# Mutating a minibinder against a blue copper domain

The binder covers a stretch of strands and neighbouring loops on a blue (type 1) copper domain-containing protein from Chloroflexota. This surface mixes hydrophobic and polar side chains, with a phenylalanine on a nearby helix.

Target sequence: MGASTFIESEVTVPKGQKLDLIDNVAAPHVIKNGTWNGSTPDPTTEPGAPTVNASFTGNDKQTVGPFNTAGTFKLYCTIHGGMKITIIVK

Starting binder, 89 residues: DDNNLFVRDIEVQGLRVRIISERPLSDEEMEVVRSIADVLADRFKAGKKKPMIILGPDGIPAVARWDKDGNIVADMIDNGNPIRIIVRQ

The two are predicted to dock like this:
């Protein structure tokens, strides 16, 4: 089965580094700690996660972090149901 | 297996860009991919090694990083279709 040849929506961030979030369209986003369970938001924040509350109006950039704790952290967009990202800090 | 992979090679800002997907890309998807590739090309030329996430329309994030060969690789999933964008010299 070769259906999984592409990387899932995961990004690896070296411990101590920051992550650039780039809003590449004229569309709003609000990125926060948490995830989507189907259509249900789950704002759970993992221990050691940097606080993320980044609002975008369109065609703008914000930097989040630093990610100083190794682990797995989840972010989601509160506007776009199902929009979620997993961050792996090593 | 790899018979389901669709590969397109384009040029963006003088850089070679390879687009790999499990299904053919629509014209709209291709426009999104080109827009993402422009951002990646800007980052490639600037030499900014920081990982990044590009927030697209309709909630489709592209997750990008530099690989060990000096390429930028971005991954996204659009409507269940995995898409990889590779930017190289």
């Amino acid at each position: 089965m070769g259906a999984s040849t592409f990387i899932e929506s995961e990004v690896t961030v070296p411990k101590g580094q920051k992550l650039d979030l780039i809003d590449n369209v004229a569309a709003p986003h609000v990125i926060k700690n948490g995830t989507w369970n189907g259509s249900t938001p789950d704002p759970t924040t993992e221990p050691g996660a940097p606080t993320v509350n980044a609002s975008f109006t369109g065609n703008d950039k914000q930097t989040v972090g630093p990610f100083n704790t190794a682990g797995t952290f989840k972010l989601y967009c509160t506007i776009h149901g199902g929009m979620k990202i997993t961050i792996i800090v090593k | 297996d790899d018979n389901n992979l669709f590969v397109r090679d384009i040029e963006v800002q003088g850089l070679r860009v390879r687009i790999i997907s499990e299904r053919p890309l629509s014209d709209e998807e291709m426009e999104v991919v080109r827009s993402i590739a422009d951002v990646l090309a800007d980052r490639f030329k600037a030499g900014k090694k920081k990982p990044m996430i590009i927030l697209g329309p309709d909630g489709i994030p592209a997750v990008a990083r530099w690989d060990k060969d000096g390429n930028i690789v971005a991954d996204m999933i659009d409507n269940g279709n995995p898409i990889r964008i590779i930017v190289r010299q």

All structures and binding outcomes here are predicted computationally rather than measured. Each mutant alters the binder, starting from the best design so far, and is compared with that design.

## Proline 51 to alanine, isoleucine 53 to leucine

What happens when strand 3 and the preceding loop change together?

Predicted affinity decreases, and the mutant cannot be placed reliably. Both original residues pair with the target backbone, and binder Ile53 nestles among target Val11, Leu19, Leu21 and Ile85. Lost rigidity or altered branching may spoil this fit.

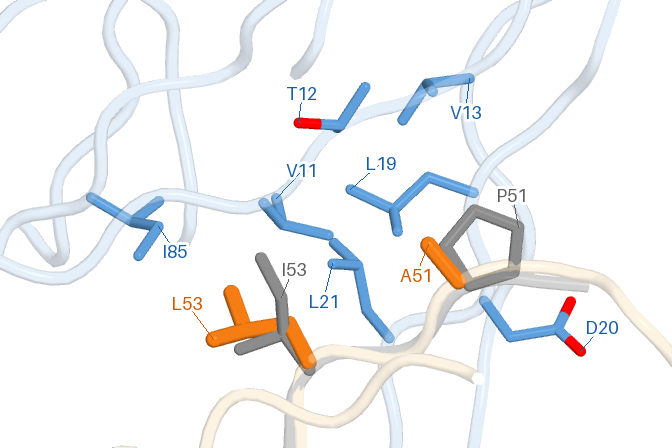
Isoleucine 53 to leucine and proline 51 to alanine, old side chains gray and new orange, with target Val13, Leu19 and Leu21 in blue. Only one of the repeated predictions is pictured each time, with dashes for its possible hydrogen bonds; a bond that most other predictions lack is treated as absent in the text.

## Arginine 65 to methionine, aspartate 75 to asparagine

How does removing charges from strands 4 and 5 play out?

The modelled interface improves greatly, and both mutations are kept. Arginine only grazes target Ile7, whereas methionine lies against target Val11 and Thr12. Asparagine gives up aspartate's packing on target Ile7. The new nonpolar contact plausibly helps, though neither mutation is tested alone.

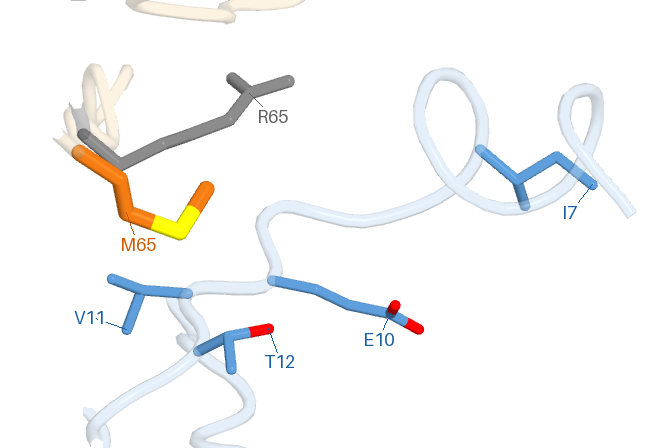
Arginine 65 to methionine, with target Ile7, Val11 and Thr12.

## Isoleucine 53 to phenylalanine, leucine 55 to glutamate, methionine 65 to arginine, proline 82 to leucine

What follows from these four strand mutations?

They are predicted to impair binding severely, leaving no dependable arrangement. Binder Leu55 normally meets target Ile31, Phe56 and Met83, a greasy setting that probably disfavors glutamate. Phenylalanine may also crowd Ile53's site, and the recently added methionine is gone.

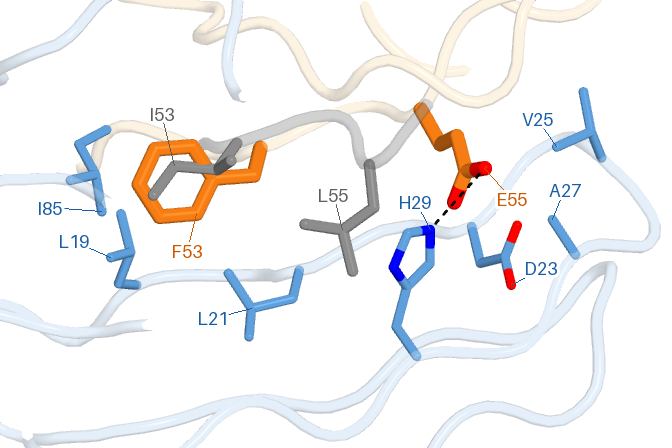
Leucine 55 to glutamate and isoleucine 53 to phenylalanine, with target Leu21, His29 and Ile85.

## Valine 63 to threonine

What does a hydroxyl do on strand 4?

Predicted affinity increases, so threonine stays. Similar in shape to valine, it preserves contact with target Ser9, Glu10 and Val11. It also hydrogen bonds to that glutamate's backbone, which likely explains the gain.

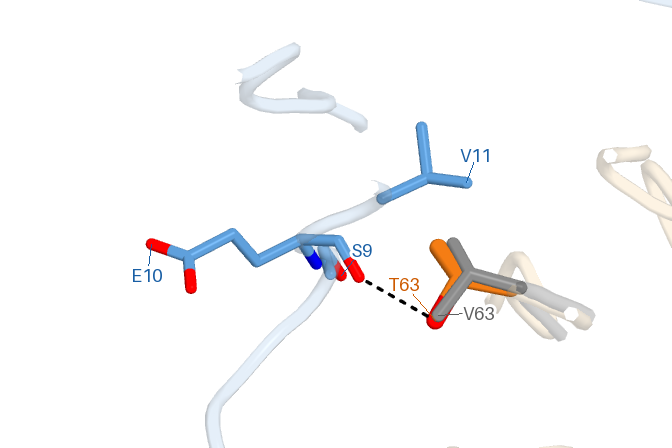
Valine 63 to threonine, with target Ser9, Glu10 and Val11.

## Glutamate 22 to valine, alanine 64 to serine

How does this pairing of loop and strand mutations fare?

It is predicted to be deleterious. Binder position 22 switches from target Met1 to Phe6, while serine, like alanine, only brushes target Val11. Binder Arg43 loses its packing against target Ile22, but the contacts offer no clear cause.

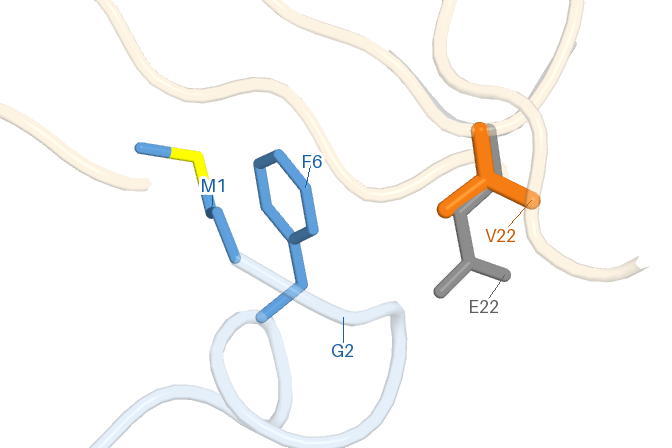
Glutamate 22 to valine, with target Met1 and Phe6.

## Lysine 50 to threonine, isoleucine 77 to aspartate, proline 82 to tyrosine, arginine 84 to glutamate

What if the binder becomes more negative?

Predicted affinity decreases sharply, and no trustworthy complex emerges. Beforehand, binder Lys50 forms a salt bridge with target Asp20, Ile77 touches target Glu8, and Pro82 and Arg84 rest against target Phe6. Repulsion from the target's acidic residues may contribute.

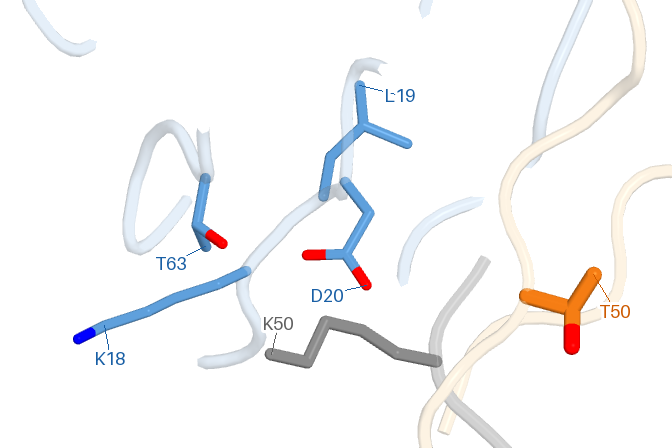
Lysine 50 to threonine, laid onto the earlier design's pose, with target Lys18 and Asp20.

## Arginine 43 to leucine, isoleucine 53 to proline, asparagine 75 to tyrosine, isoleucine 77 to leucine

How do mutations spanning helix 1 and strands 3 and 5 combine?

The modelled interface deteriorates badly, and the binder's placement becomes uncertain. Proline lacks the amide hydrogen that binder Ile53 uses in pairing with the target strand at Asp20 and Ile22. Leucine also cannot reproduce binder Arg43's salt bridge to target Asp20. Either loss could matter.

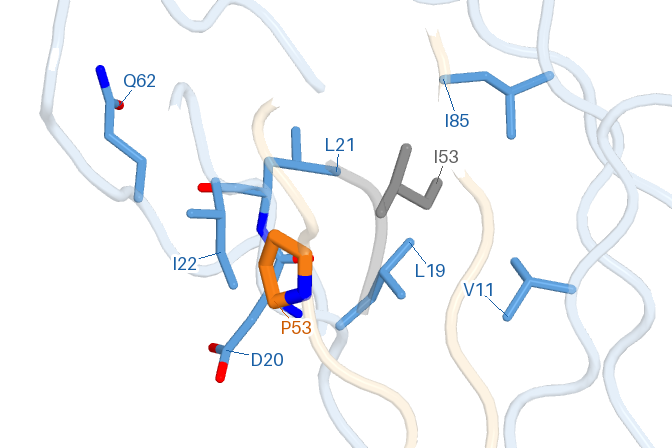
Isoleucine 53 to proline, laid onto the earlier design's pose, with target Asp20, Leu21 and Ile22.

## Serine 35 to asparagine, methionine 65 to leucine

What comes of conservative swaps in helix 1 and strand 4?

They are predicted to be strongly deleterious. Position 35 still just skims target Asn24, but leucine loses methionine's hold on target Val11 and Thr12, perhaps through shorter reach. Binder Thr63's hydrogen bond also disappears.

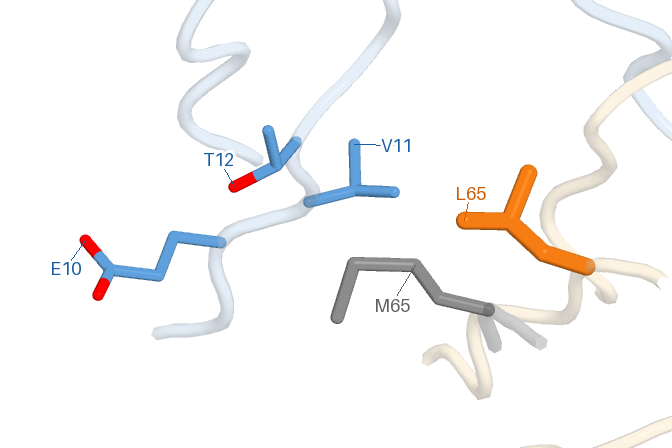
Methionine 65 to leucine, with target Glu10, Val11 and Thr12.

## Leucine 5 to alanine, valine 39 to leucine

What if a loop side chain shrinks while a helix side chain grows?

Predicted affinity decreases. Alanine no longer reaches target Met1 or Phe6, and the new leucine retains target Ile22 but loses Asn24. Hydrogen bonds gained elsewhere to target Asn24 apparently do not compensate.

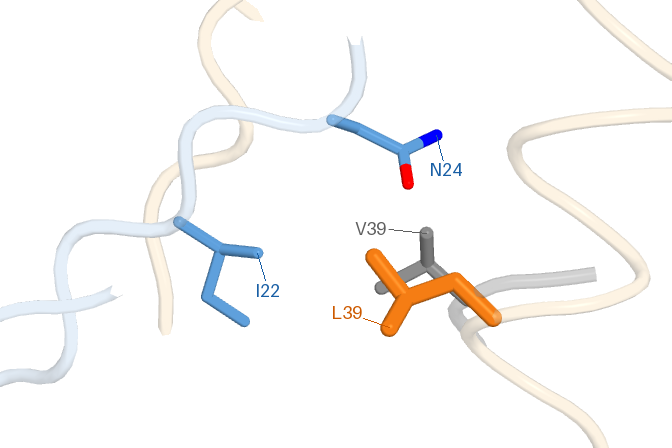
Valine 39 to leucine, with target Ile22 and Asn24.

## Arginine 43 to isoleucine

How does a branched hydrophobic residue fare at this helix position?

This single mutation is predicted to impair binding greatly. Arginine lies along target Asp20 and Ile22, forming a salt bridge with the former, while isoleucine scarcely reaches the latter. Binder Val39 and Lys50 lose contacts too. Both length and charge probably count here.

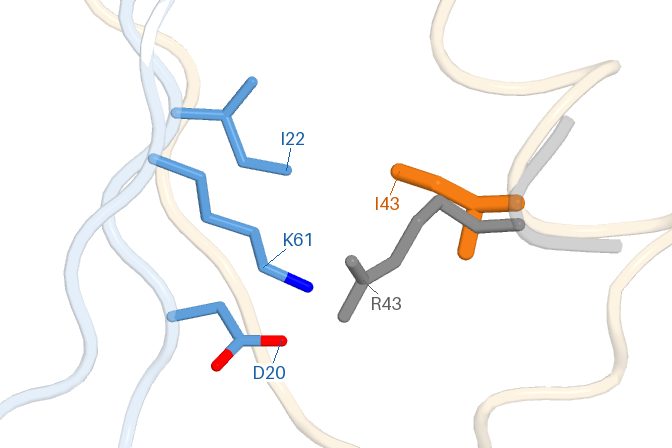
Arginine 43 to isoleucine, with target Asp20, Ile22 and Lys61.

## Glutamate 22 to proline, asparagine 75 to serine

What is the effect of a loop proline and a smaller strand 5 residue?

The modelled interface deteriorates markedly. Proline drops glutamate's contact with target Met1, and position 75 remains peripheral. Binder Met52 slips off target Asp20, and Arg84 off target Phe6, though these changes do not readily explain so large a loss.

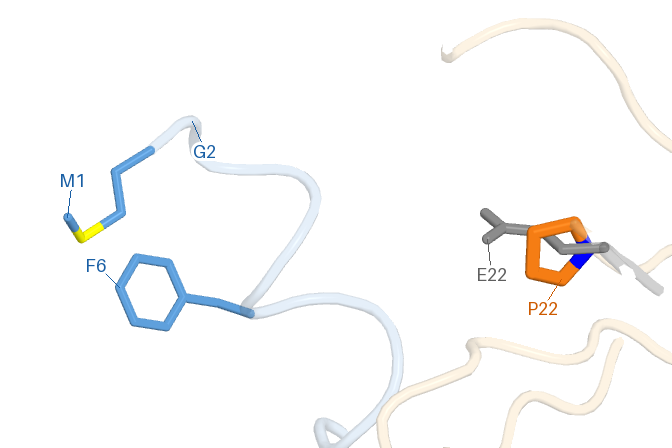
Glutamate 22 to proline, with target Met1 and Phe6.

## Lysine 50 to tyrosine, proline 51 to phenylalanine

What do aromatic rings do in the loop before strand 3?

Predicted affinity decreases steeply. Lysine's salt bridge and proline's backbone hydrogen bond, both to target Asp20, give way to glancing contacts. Binder Ile53 also loses target Val11, suggesting that the rings disturb the adjoining strand.

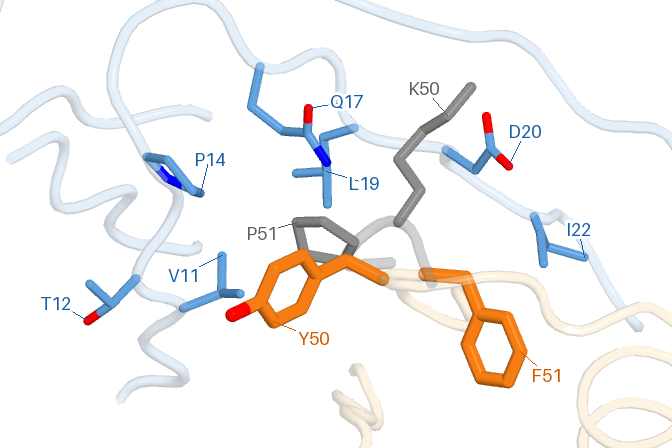
Proline 51 to phenylalanine and lysine 50 to tyrosine, with target Gln17, Leu19 and Asp20.

## Leucine 5 to aspartate, isoleucine 53 to methionine, isoleucine 54 to valine, glycine 59 to serine

How do polar loop residues combine with a reshaped strand 3?

The combination is predicted to be highly deleterious. Aspartate loses target Met1 and Phe6, while methionine keeps the backbone pairing but loses target Val11 and Leu19. Valine still meets target Asn24. The lost packing seems to outweigh serine's new hydrogen bond to target His80.

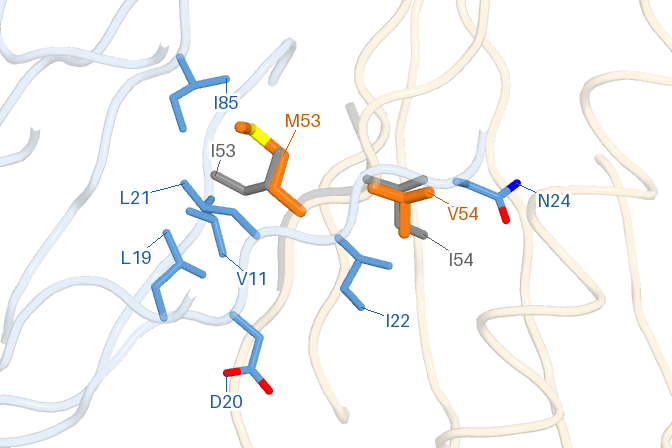
Isoleucine 53 to methionine and isoleucine 54 to valine, with target Val11, Leu19 and Asn24.

## Aspartate 2 to leucine, valine 39 to threonine

What results from a less polar N-terminus and a more polar helix?

The modelled interface improves, and both mutations carry forward. Threonine retains valine's contacts with target Ile22 and Asn24 and adds a hydrogen bond to the latter, as does binder Ser35. Position 2 has no lasting target contact either way, so threonine is the likelier contributor, though it is not isolated.

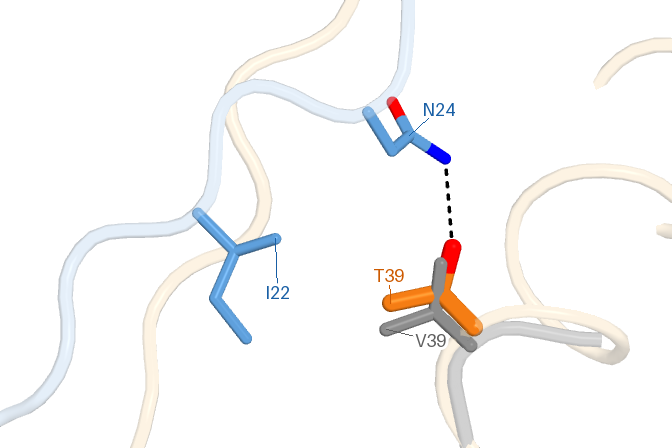
Valine 39 to threonine, with target Ile22 and Asn24.

## Arginine 43 to lysine, isoleucine 53 to valine, leucine 55 to proline, proline 57 to alanine

How do smaller residues in helix 1 and strand 3 perform?

They are predicted to impair binding heavily, with no convincing bound position. Proline cannot donate binder Leu55's backbone hydrogen bond to target Ile22, and valine may underfill Ile53's hydrophobic site. The individual effects cannot be separated.

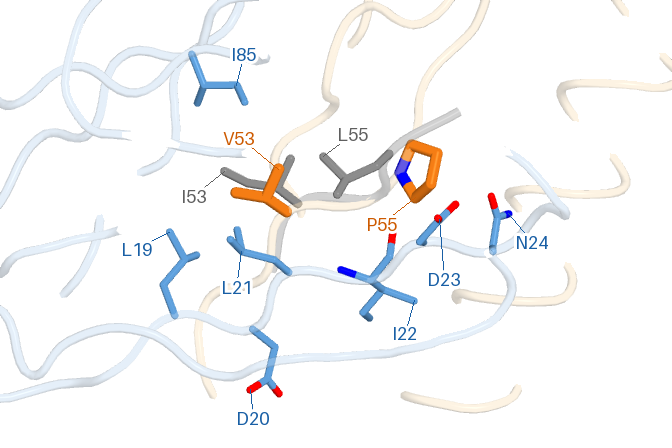
Leucine 55 to proline and isoleucine 53 to valine, laid onto the earlier design's pose, with target Leu21 and Ile22.

## Lysine 50 to glutamine, isoleucine 54 to glutamine, isoleucine 77 to threonine, isoleucine 83 to valine

What do these mostly polar, uncharged replacements bring?

Predicted affinity decreases greatly, although the glutamines hydrogen bond to target Asp20 and Asn24. Lysine's salt bridge goes, position 77 releases target Ile7 and Glu8, and binder Thr39 loses its packing. Position 83 stays out of the interface. The new bonds appear a poor exchange.

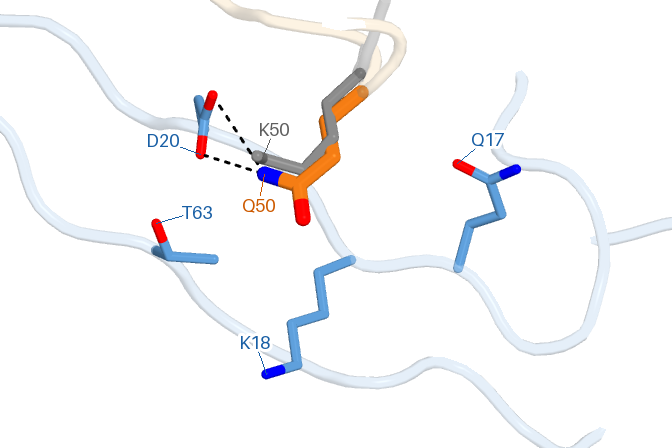
Lysine 50 to glutamine, with target Lys18 and Asp20.

## Glutamate 22 to glycine, serine 35 to aspartate, leucine 55 to valine, proline 61 to arginine

Where do these mutations across loop, helix and strands lead?

The modelled interface deteriorates, and the binder shifts. Valine loses leucine's contacts with target Ile31 and Phe56, arginine abandons target Met83 and Ile85, and aspartate lacks serine's hydrogen bond to target Asn24. Any of these could contribute, while glycine removes only faint contacts.

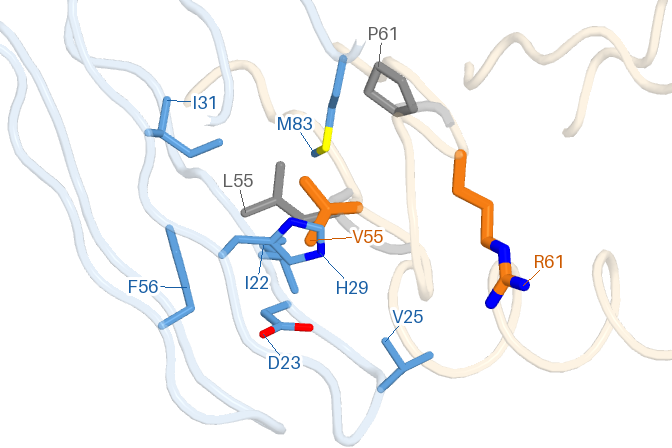
Leucine 55 to valine and proline 61 to arginine, with target Ile31, Phe56 and Met83.

## Valine 33 to isoleucine, methionine 52 to alanine, proline 57 to serine, proline 61 to histidine

What happens when two strand prolines and two hydrophobic residues are replaced?

The set is predicted to be beneficial and is kept. Histidine preserves contact with target Met83 and Ile85 and adds a hydrogen bond to target Lys84's backbone. This may help offset alanine's loss of target Ile22, serine's fainter contact with target Val25, and binder Lys50's lost salt bridge. Position 33 makes no lasting target contact.

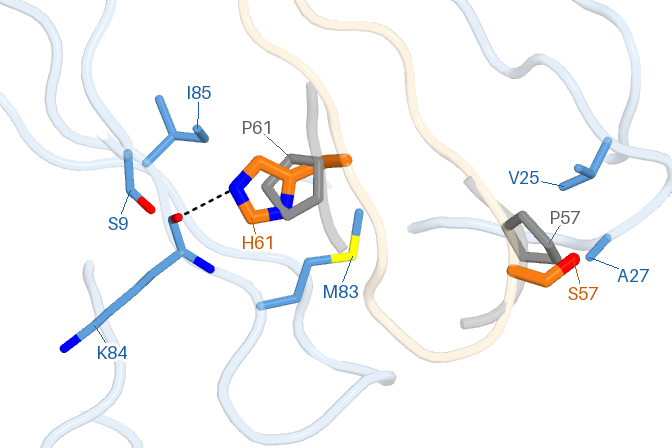
Proline 61 to histidine and proline 57 to serine, with target Val25, Met83, Lys84 and Ile85.

## What this target wants from a binder

The best design overall, with predicted binding far better than at the start, is: DLNNLFVRDIEVQGLRVRIISERPLSDEEMEVIRSIADTLADRFKAGKKKPAIILGSDGIHATAMWDKDGNIVANMIDNGNPIRIIVRQ

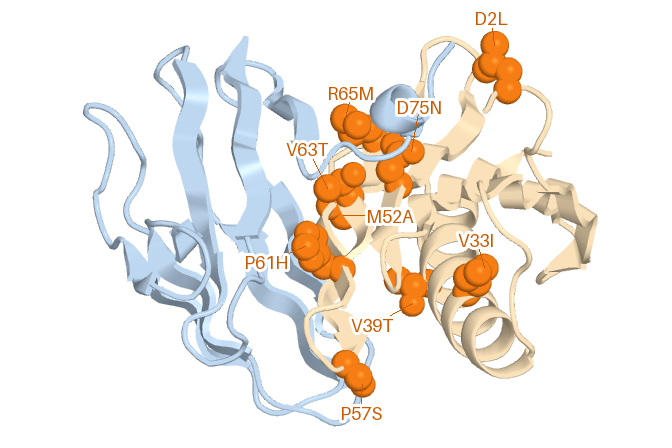
The final complex, target pale blue and binder pale orange, with side chains that differ from the start as orange spheres.

The predictions favor a binder strand that pairs with the target backbone from Asp20 to Asn24, led in by binder Pro51, with Ile53 and Leu55 filling hydrophobic sites. Binder Met65 reaches target Val11 and Thr12, Ile77 meets target Ile7, and binder Leu5, Ile20, Pro82 and Arg84 surround target Phe6.

Single mutations give the clearest support to binder Arg43, long and positive opposite target Asp20, and to Thr63, which adds a hydrogen bond while preserving packing. Binder Thr39 and His61 make similar additions, although each arrives with other mutations.

The predictions disfavor mutants that put proline at binder position 53 or 55 or reshape those side chains, place aromatics at 50 and 51, or add negative charge near the target's acidic residues. New hydrogen bonds tend to be favored when the residue making them keeps its packing and the main hydrophobic contacts survive.